# An FAD-Dependent Oxidoreductase and Its Minibinder: Questions on the Interface

The target is an FAD-dependent oxidoreductase from an unclassified Brevibacterium, possibly one domain of it. The binder is a 67-residue minibinder.

Target sequence: SCNDISGVPLLPLRQVWGEVIRLRAPETLAPLLTRTIRGLINGRPVYIVPRPDGELVLGATSREDGRPGTNAGGVHQLLRDAERLVPAILDCEITDITTRARPGSPDDVPIIGRIDPGCVVSTGFFRHGILLAPLGAGLTADLVCGSETSWAPPGALAAVGPDRFGPQTIHQPAQTIHQPAGSFT

Starting binder sequence: GIRVYVLINKSTEDGNEEAFLSFIRMVSTLIRERAKLPITKFQTVPLDEENQDAVLEVTFKGPDDDQ

Modelled complex:
Amino acid sequence: SCNDISGVPLLPLRQVWGEVIRLRAPETLAPLLTRTIRGLINGRPVYIVPRPDGELVLGATSREDGRPGTNAGGVHQLLRDAERLVPAILDCEITDITTRARPGSPDDVPIIGRIDPGCVVSTGFFRHGILLAPLGAGLTADLVCGSETSWAPPGALAAVGPDRFGPQTIHQPAQTIHQPAGSFT
Amino acid sequence: GIRVYVLINKSTEDGNEEAFLSFIRMVSTLIRERAKLPITKFQTVPLDEENQDAVLEVTFKGPDDDQ
Repeated sequence: SCNDISGVPLLPLRQVWGEVIRLRAPETLAPLLTRTIRGLINGRPVYIVPRPDGELVLGATSREDGRPGTNAGGVHQLLRDAERLVPAILDCEITDITTRARPGSPDDVPIIGRIDPGCVVSTGFFRHGILLAPLGAGLTADLVCGSETSWAPPGALAAVGPDRFGPQTIHQPAQTIHQPAGSFT
Repeated sequence: GIRVYVLINKSTEDGNEEAFLSFIRMVSTLIRERAKLPITKFQTVPLDEENQDAVLEVTFKGPDDDQ
């Protein structure tokens, strides 16, 4: 059978670690935000996303230092940058801080393509997730359906294609995965 | 039938599961809208609960299935 994860070739992805801070405003200040704010503070991107339950998501740092632990300096910088956008953010309760690796390609463009007849990949969205999501979703759907991509800019598939870095010459050892018992057809 | 697996890695730039799920829904909606063959099975299978990567399994009615 097709075990699509165990047969996937090694893609040229790197780990880009990032801190994200989750906050909740005091009742006297809620709602602090009703829409997402994005900013660029001294060249650093920052976003603050209000969620329906009243949580605020502040992110994100960007580190390629191979260190999965939450970086104190990064957290400090995010809070300082957020303060410049929303001064009242410093009155919020921090409810969680997460540090996660994001998959990034060598040119920071997503990797979207058909890697064999039964498998399409859509990954490497690292710093372009929200902005590229509609384009990425459309290209992914067209690859799955075998549709033409005339709605997209010329060359879009080549620009995101897994082959743009040179051929993947050899299957790599398969990743270990969990599969639900009912996922085979 | 013709089966296609779609491997989608979670983006952590937005820092929340809602953005990931929204992307999956968008892909799913577009596949259903653009399908050229009847879809006989469509499901989402979590690959790794720790990372919450997703596999979409789409099965289309193949040309031979009509024979």

The site combines a strand edge, target G118 to T123, with a largely nonpolar helix that includes A133, A137, A141 and V144. Target D142 adds a negative charge on that helix, and R38, R51, R100 and R102 form a positively charged area nearby. In the starting design, the binder's first strand pairs with the strand edge through backbone hydrogen bonds. Its helix 1 lies on the target helix, with F23, M26, V27, L30 and I31 facing it and R34 pairing with target D142.

Every structure and every outcome here is a computer prediction, not a laboratory measurement. Each candidate is compared with the baseline, the best design so far, and replaces it only if it is predicted to bind better.

## The end of the first strand

How do the substitutions K10G and T12V, made together at the strand's end and the loop after it, affect predicted binding?

Result: The candidate is predicted to bind better and becomes the baseline. K10 only grazes target P103; G10 grazes P103, F125 and F126. T12 brushes target R102, whereas V12 rests against I130, a match of two nonpolar side chains that may help. The whole pose also shifts, so neither substitution can claim the gain.

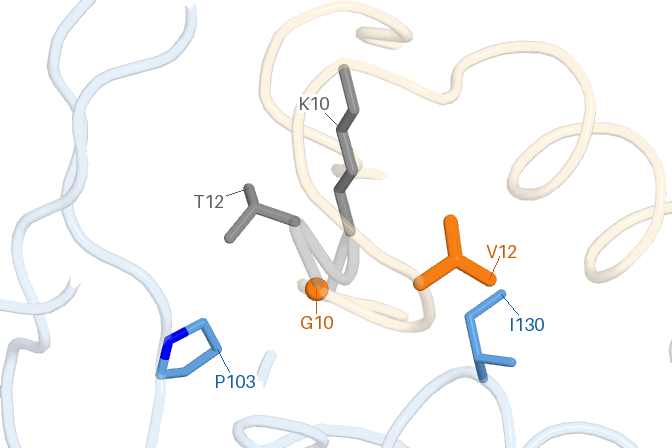
K10G and T12V near target P103 and I130, with the old binder laid onto the new pose; old side chains are gray, new ones orange and target residues blue. The close-ups each come from a single predicted structure, whose polar contacts are dashed; the text follows the consensus of the predictions, so the two can differ.

What happens when G10I is combined with A35S, P46K and G62D?

Result: Computed binding goes up again, and this candidate is the new baseline. G10 has only glancing contacts, but I10 sits against target F125, G129 and A133. S35 grazes C145 just as A35 does, and positions 46 and 62 have no lasting contact before or after. Isoleucine's larger nonpolar side chain is a likely contributor, though the four substitutions are not separated.

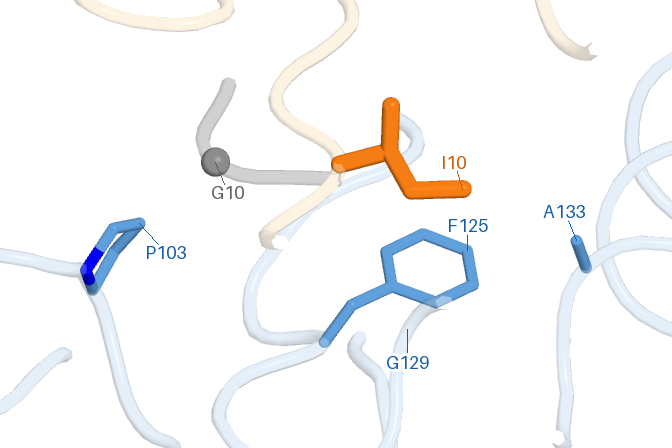
G10I with target P103, F125, G129 and A133.

## The loop and its neighbors on strand and helix

What do V6A, in the first strand, and E13Q, in the loop, do together?

Result: The pair is computed to be unfavorable, so the baseline stays. V6 lies against target V144, while the smaller A6 merely grazes it. E13 forms a salt bridge with target R38 and rests on Y47 and V49; Q13 only brushes Y47. Glutamine has no charge to offer R38, which may be part of the cost.

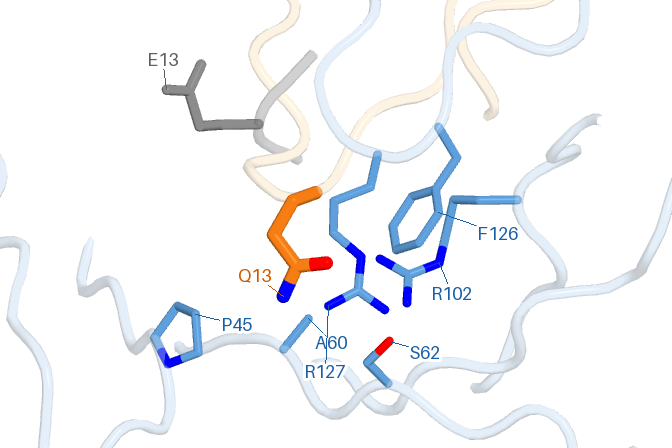
E13Q near target P45, A60, S62, R102, F126 and R127, with the old binder laid onto the new pose.

How does the candidate with N9K in the strand and L30F in the helix compare?

Result: Predicted affinity is far lower, and the baseline is kept. Contacts at the edited positions do not explain this. K9 retains the strand pairing with target S122 and the contact with P103, and its backbone adds a hydrogen bond to T123. F30 reaches G138 and A141 as well as A137. Elsewhere, however, I10 loses G129 and A133; the bulkier phenylalanine may disturb the fit.

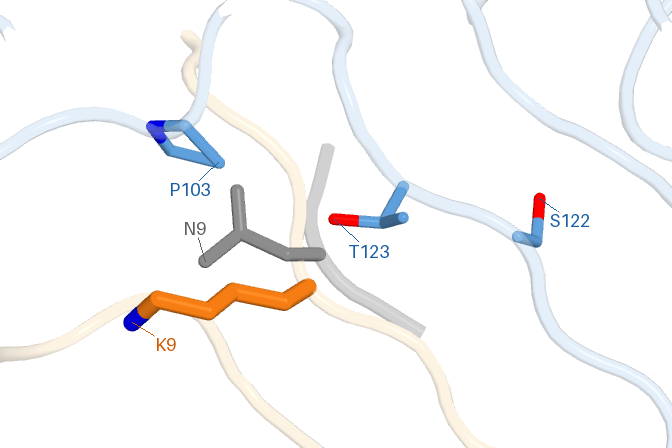
N9K with target P103, S122 and T123.

What is the effect of I8A, E13R, D14T and G15L as a set?

Result: The candidate is predicted to bind worse and is not carried forward. I8 and A8 both just touch target S122, but the loop loses much more. R13 gives up the salt bridge with target R38, T14 gives up the one with R100, and L15 lacks the backbone hydrogen bond that G15 makes to R51. T14 does keep its backbone bond to Y47. Replacing acids beside target arginines, once with another arginine, plausibly weakens the charge match.

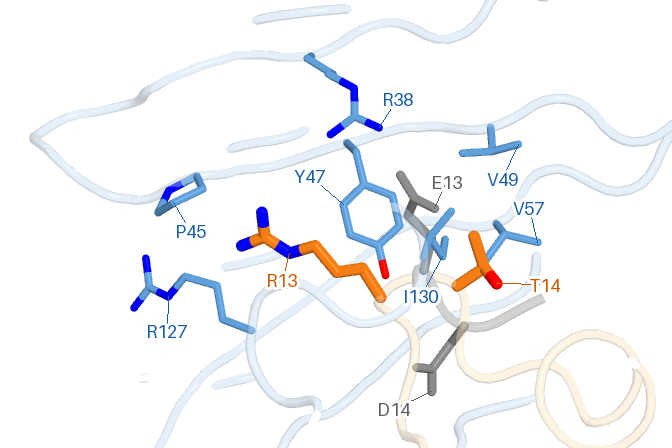
E13R and D14T near target R38, P45, Y47, V49, V57, R127 and I130.

What follows from G15P in the loop and M26L in the helix?

Result: Computed binding goes down, leaving the baseline in place. L26 keeps M26's contact with target A137. P15 rests on Y47 but no longer makes the backbone hydrogen bond to R51, and I10 loses G129 and A133. Proline's rigidity may keep the loop from settling as before, though M26L is not ruled out.

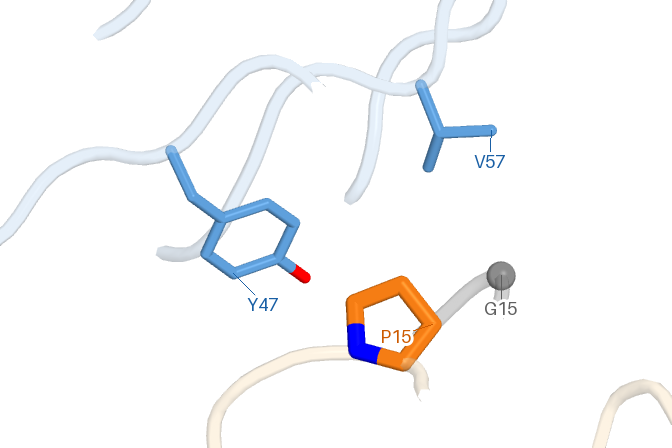
G15P near target Y47 and V57, with the old binder laid onto the new pose.

How do I10H and V12T fare alongside E33Q and D62G?

Result: This candidate is computed to be unfavorable, and the baseline holds. H10 touches the same target residues as I10: F125, G129 and A133. T12 keeps I130 and adds G129, while positions 33 and 62 have no lasting contact either way. Contact partners alone therefore do not account for the drop; the greater polarity of histidine and threonine in nonpolar surroundings might.

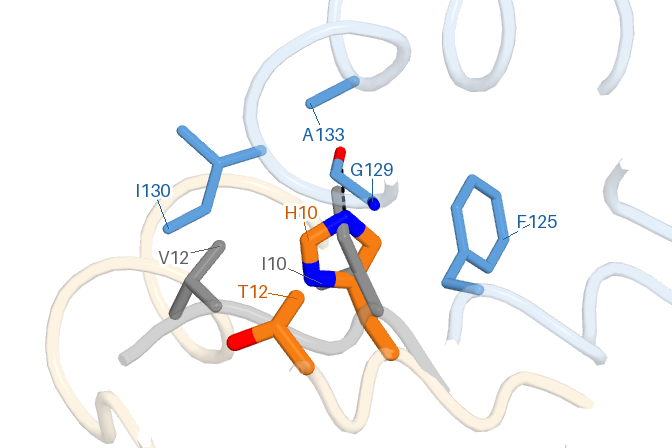
I10H and V12T with target F125, G129, I130 and A133.

What does G15F do when paired with K61H?

Result: Predicted affinity is lower than the baseline's, which remains. F15 lies against target R100, but the backbone hydrogen bond from position 15 to R51 is gone, and I10 loses G129 and A133. Neither K61 nor H61 holds on to the target. A large ring in place of glycine may crowd the loop.

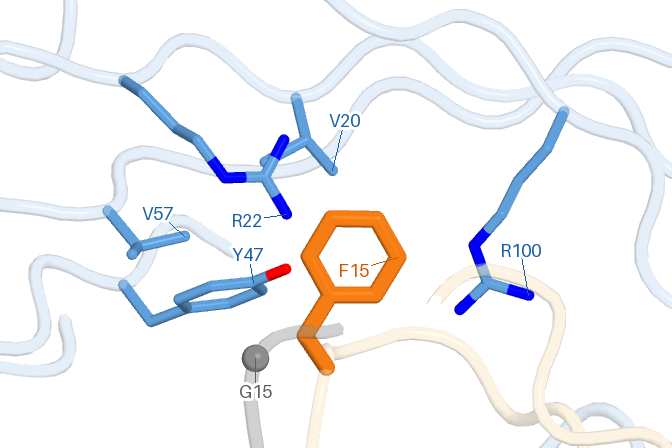
G15F near target V20, R22, Y47, V57 and R100, with the old binder laid onto the new pose.

## The charged residues near R51, R100 and D142

What do E17H and R34P, at opposite ends of helix 1, do to the prediction?

Result: The candidate is predicted to bind worse, and the baseline is unchanged. H17 still meets target R51, exchanging a salt bridge for a hydrogen bond and side-chain contact. R34 pairs with D142 and also hydrogen-bonds to the backbone of G138; P34 does neither. Proline has no charge for D142, a probable part of the loss.

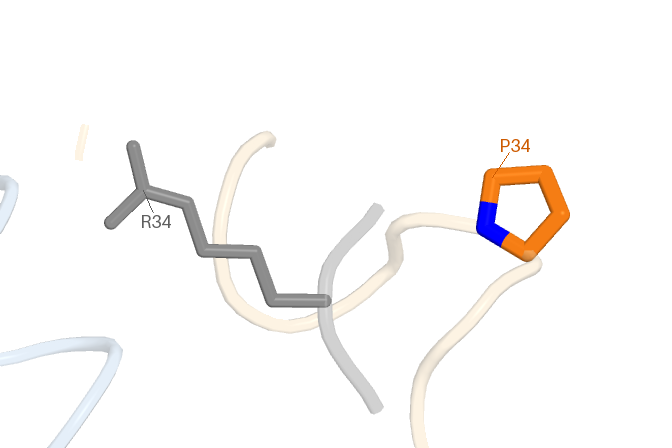
R34P, with the old binder laid onto the new pose; no target residue is close enough to be drawn.

How do the four loop substitutions D14V, G15D, E49Y and E50G act together?

Result: Computed binding falls, so the baseline carries on. V14 keeps target V20 and the backbone bond to Y47 and adds R102, but loses the salt bridge with R100. D15 gains salt bridges with R22 and R51, while Y49 loses E49's salt bridge with R51. G50 keeps its backbone bond to R100. The new charge pairs evidently do not offset the other changes, which include I10 losing G129 and A133.

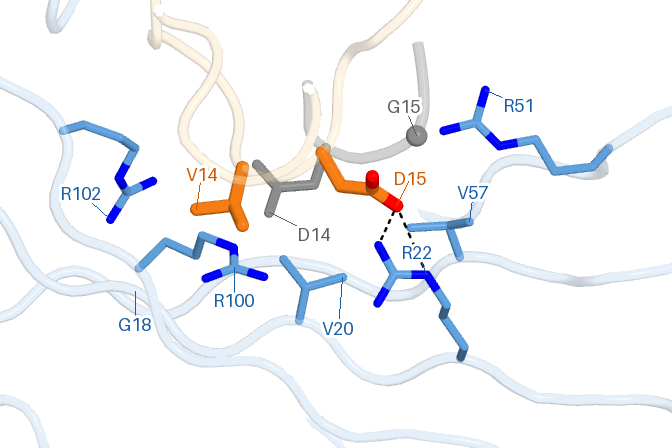
D14V and G15D near target G18, V20, R22, R51, V57, R100 and R102.

## The first strand and helix 1

What happens with V4Y in the strand and F23W, V27T and I31E in the helix?

Result: The set is computed to be strongly unfavorable, and the baseline stands. Y4 settles on target G118, where V4 only grazes several residues. W23 loses F125 but gains S122 and a hydrogen bond to the backbone of A133. T27 trades A137 for T140. E31 still lies against A141, V144 and C145, and a negative charge among those residues is a plausible penalty.

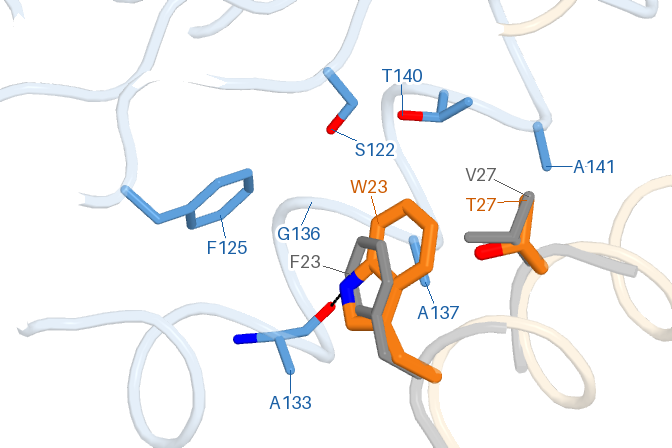
F23W and V27T with target S122, F125, A133, G136, A137, T140 and A141.

What does V6A do in combination with G15N?

Result: The candidate is predicted to bind worse than the baseline, which is retained. A6 again only skims target V120 and V144. N15 forms a hydrogen bond to R100 in place of G15's backbone bond to R51, and neighboring D14 loses V20 and its salt bridge with R100. Alanine's smaller side chain may fill the space by V144 less well.

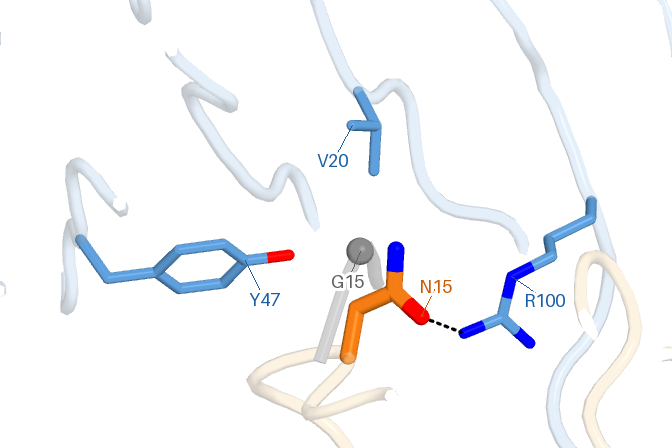
G15N near target V20, Y47 and R100, with the old binder laid onto the new pose.

How does the first strand respond to Y5L and I8S?

Result: Predicted affinity drops, and the baseline is not replaced. L5 keeps both the backbone pairing with target G118 and V120 and the contact with C2, losing only N3. Position 8 grazes S122 either way. These small local changes explain little; I10's lost contacts with G129 and A133 may matter more.

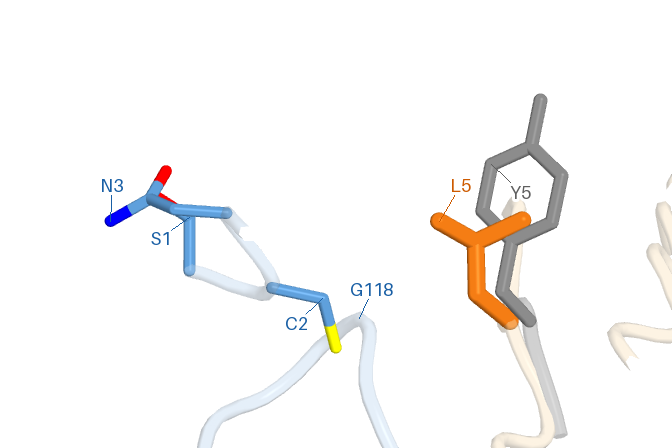
Y5L near target S1, C2, N3 and G118.

What is the combined effect of R3F and E17Q?

Result: Predicted binding is essentially unchanged, so the baseline is kept. R3 and F3 both sit at the margin, grazing target G118, with F3 also reaching P117. Q17 replaces the salt bridge to R51 with a hydrogen bond. That polar link may be enough here.

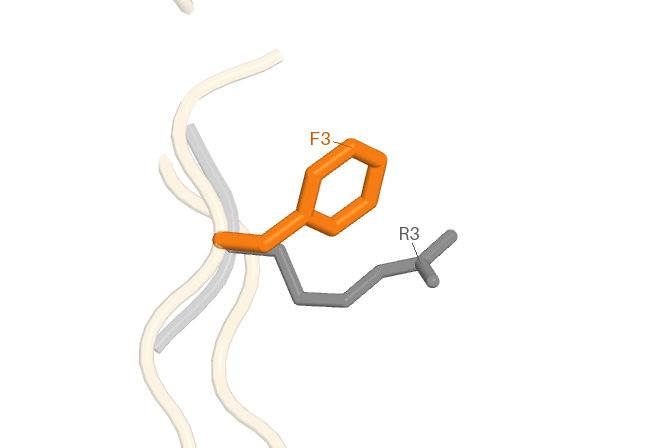
R3F; no target residue is close enough to be drawn.

## Helix 1 and its arginine

How do E17M, I31L and R34Y in the helix combine with N51R in a loop?

Result: Computed binding is much worse, and the baseline remains. M17 touches target R51 without a charge to pair with it. L31 keeps A141 and V144 but loses C145, and Y34 has no lasting contact where R34 engages D142 and G138. Binder R51 only grazes target R100, losing N51's backbone bond. Fewer opposite-charge pairs probably contribute.

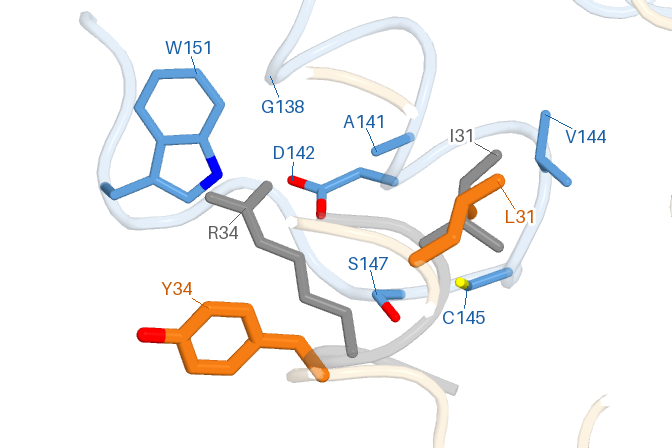
I31L and R34Y near target G138, A141, D142, V144, C145, S147 and W151.

What if R34Y is instead paired with G15D?

Result: The candidate is predicted to bind far worse and is not adopted. Y34 now rests against target A141, D142 and C145, yet it cannot form R34's salt bridge. D15 finds no lasting partner, and E13 loses R38. Contact with D142 may be a poor substitute for an opposite charge.

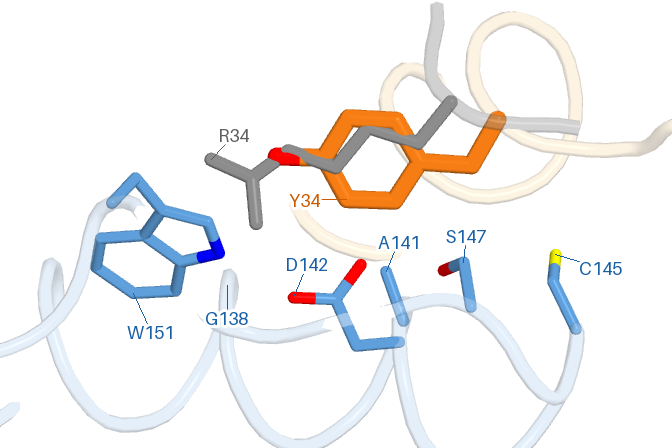
R34Y near target G138, A141, D142, C145, S147 and W151.

## The final design

The overall best is the baseline set by G10I, A35S, P46K and G62D, built on T12V. It is predicted to bind far better than the starting design.

Final binder sequence: GIRVYVLINISVEDGNEEAFLSFIRMVSTLIRERSKLPITKFQTVKLDEENQDAVLEVTFKDPDDDQ

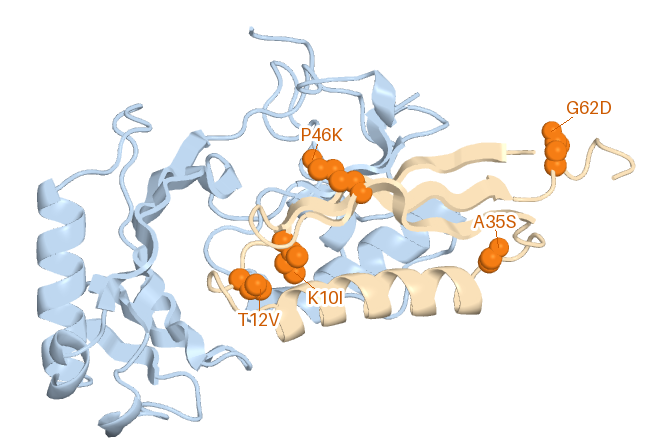
The whole final complex, with the target pale blue, the binder pale orange and the side chains that differ from the start shown as orange spheres.

## What this target wants from a binder

Because substitutions always came in groups, these lessons are what the predictions favor, not proof about single residues.

The first strand should keep its backbone pairing with target G118, V120 and S122. The predictions favor valine at 6 over alanine, and nonpolar side chains at 10 and 12, where I10 meets F125, G129 and A133 and V12 meets I130.

Next to the target's arginines, acidic residues at 13 and 14 look best. Glycine suits 15: leucine, proline, phenylalanine, aspartate and asparagine all appear in weaker candidates. At 17, glutamate is a sound choice, but glutamine seems tolerable.

On helix 1, F23, M26, V27, L30 and I31 supply the nonpolar face for the target helix. Added bulk or a charge there is a risk, as the candidates with F30, W23 and E31 suggest. R34 should stay, since it answers D142, and every candidate with proline or tyrosine there is predicted to be weaker.

Above all, avoid counting contacts as success: several weaker candidates gain them.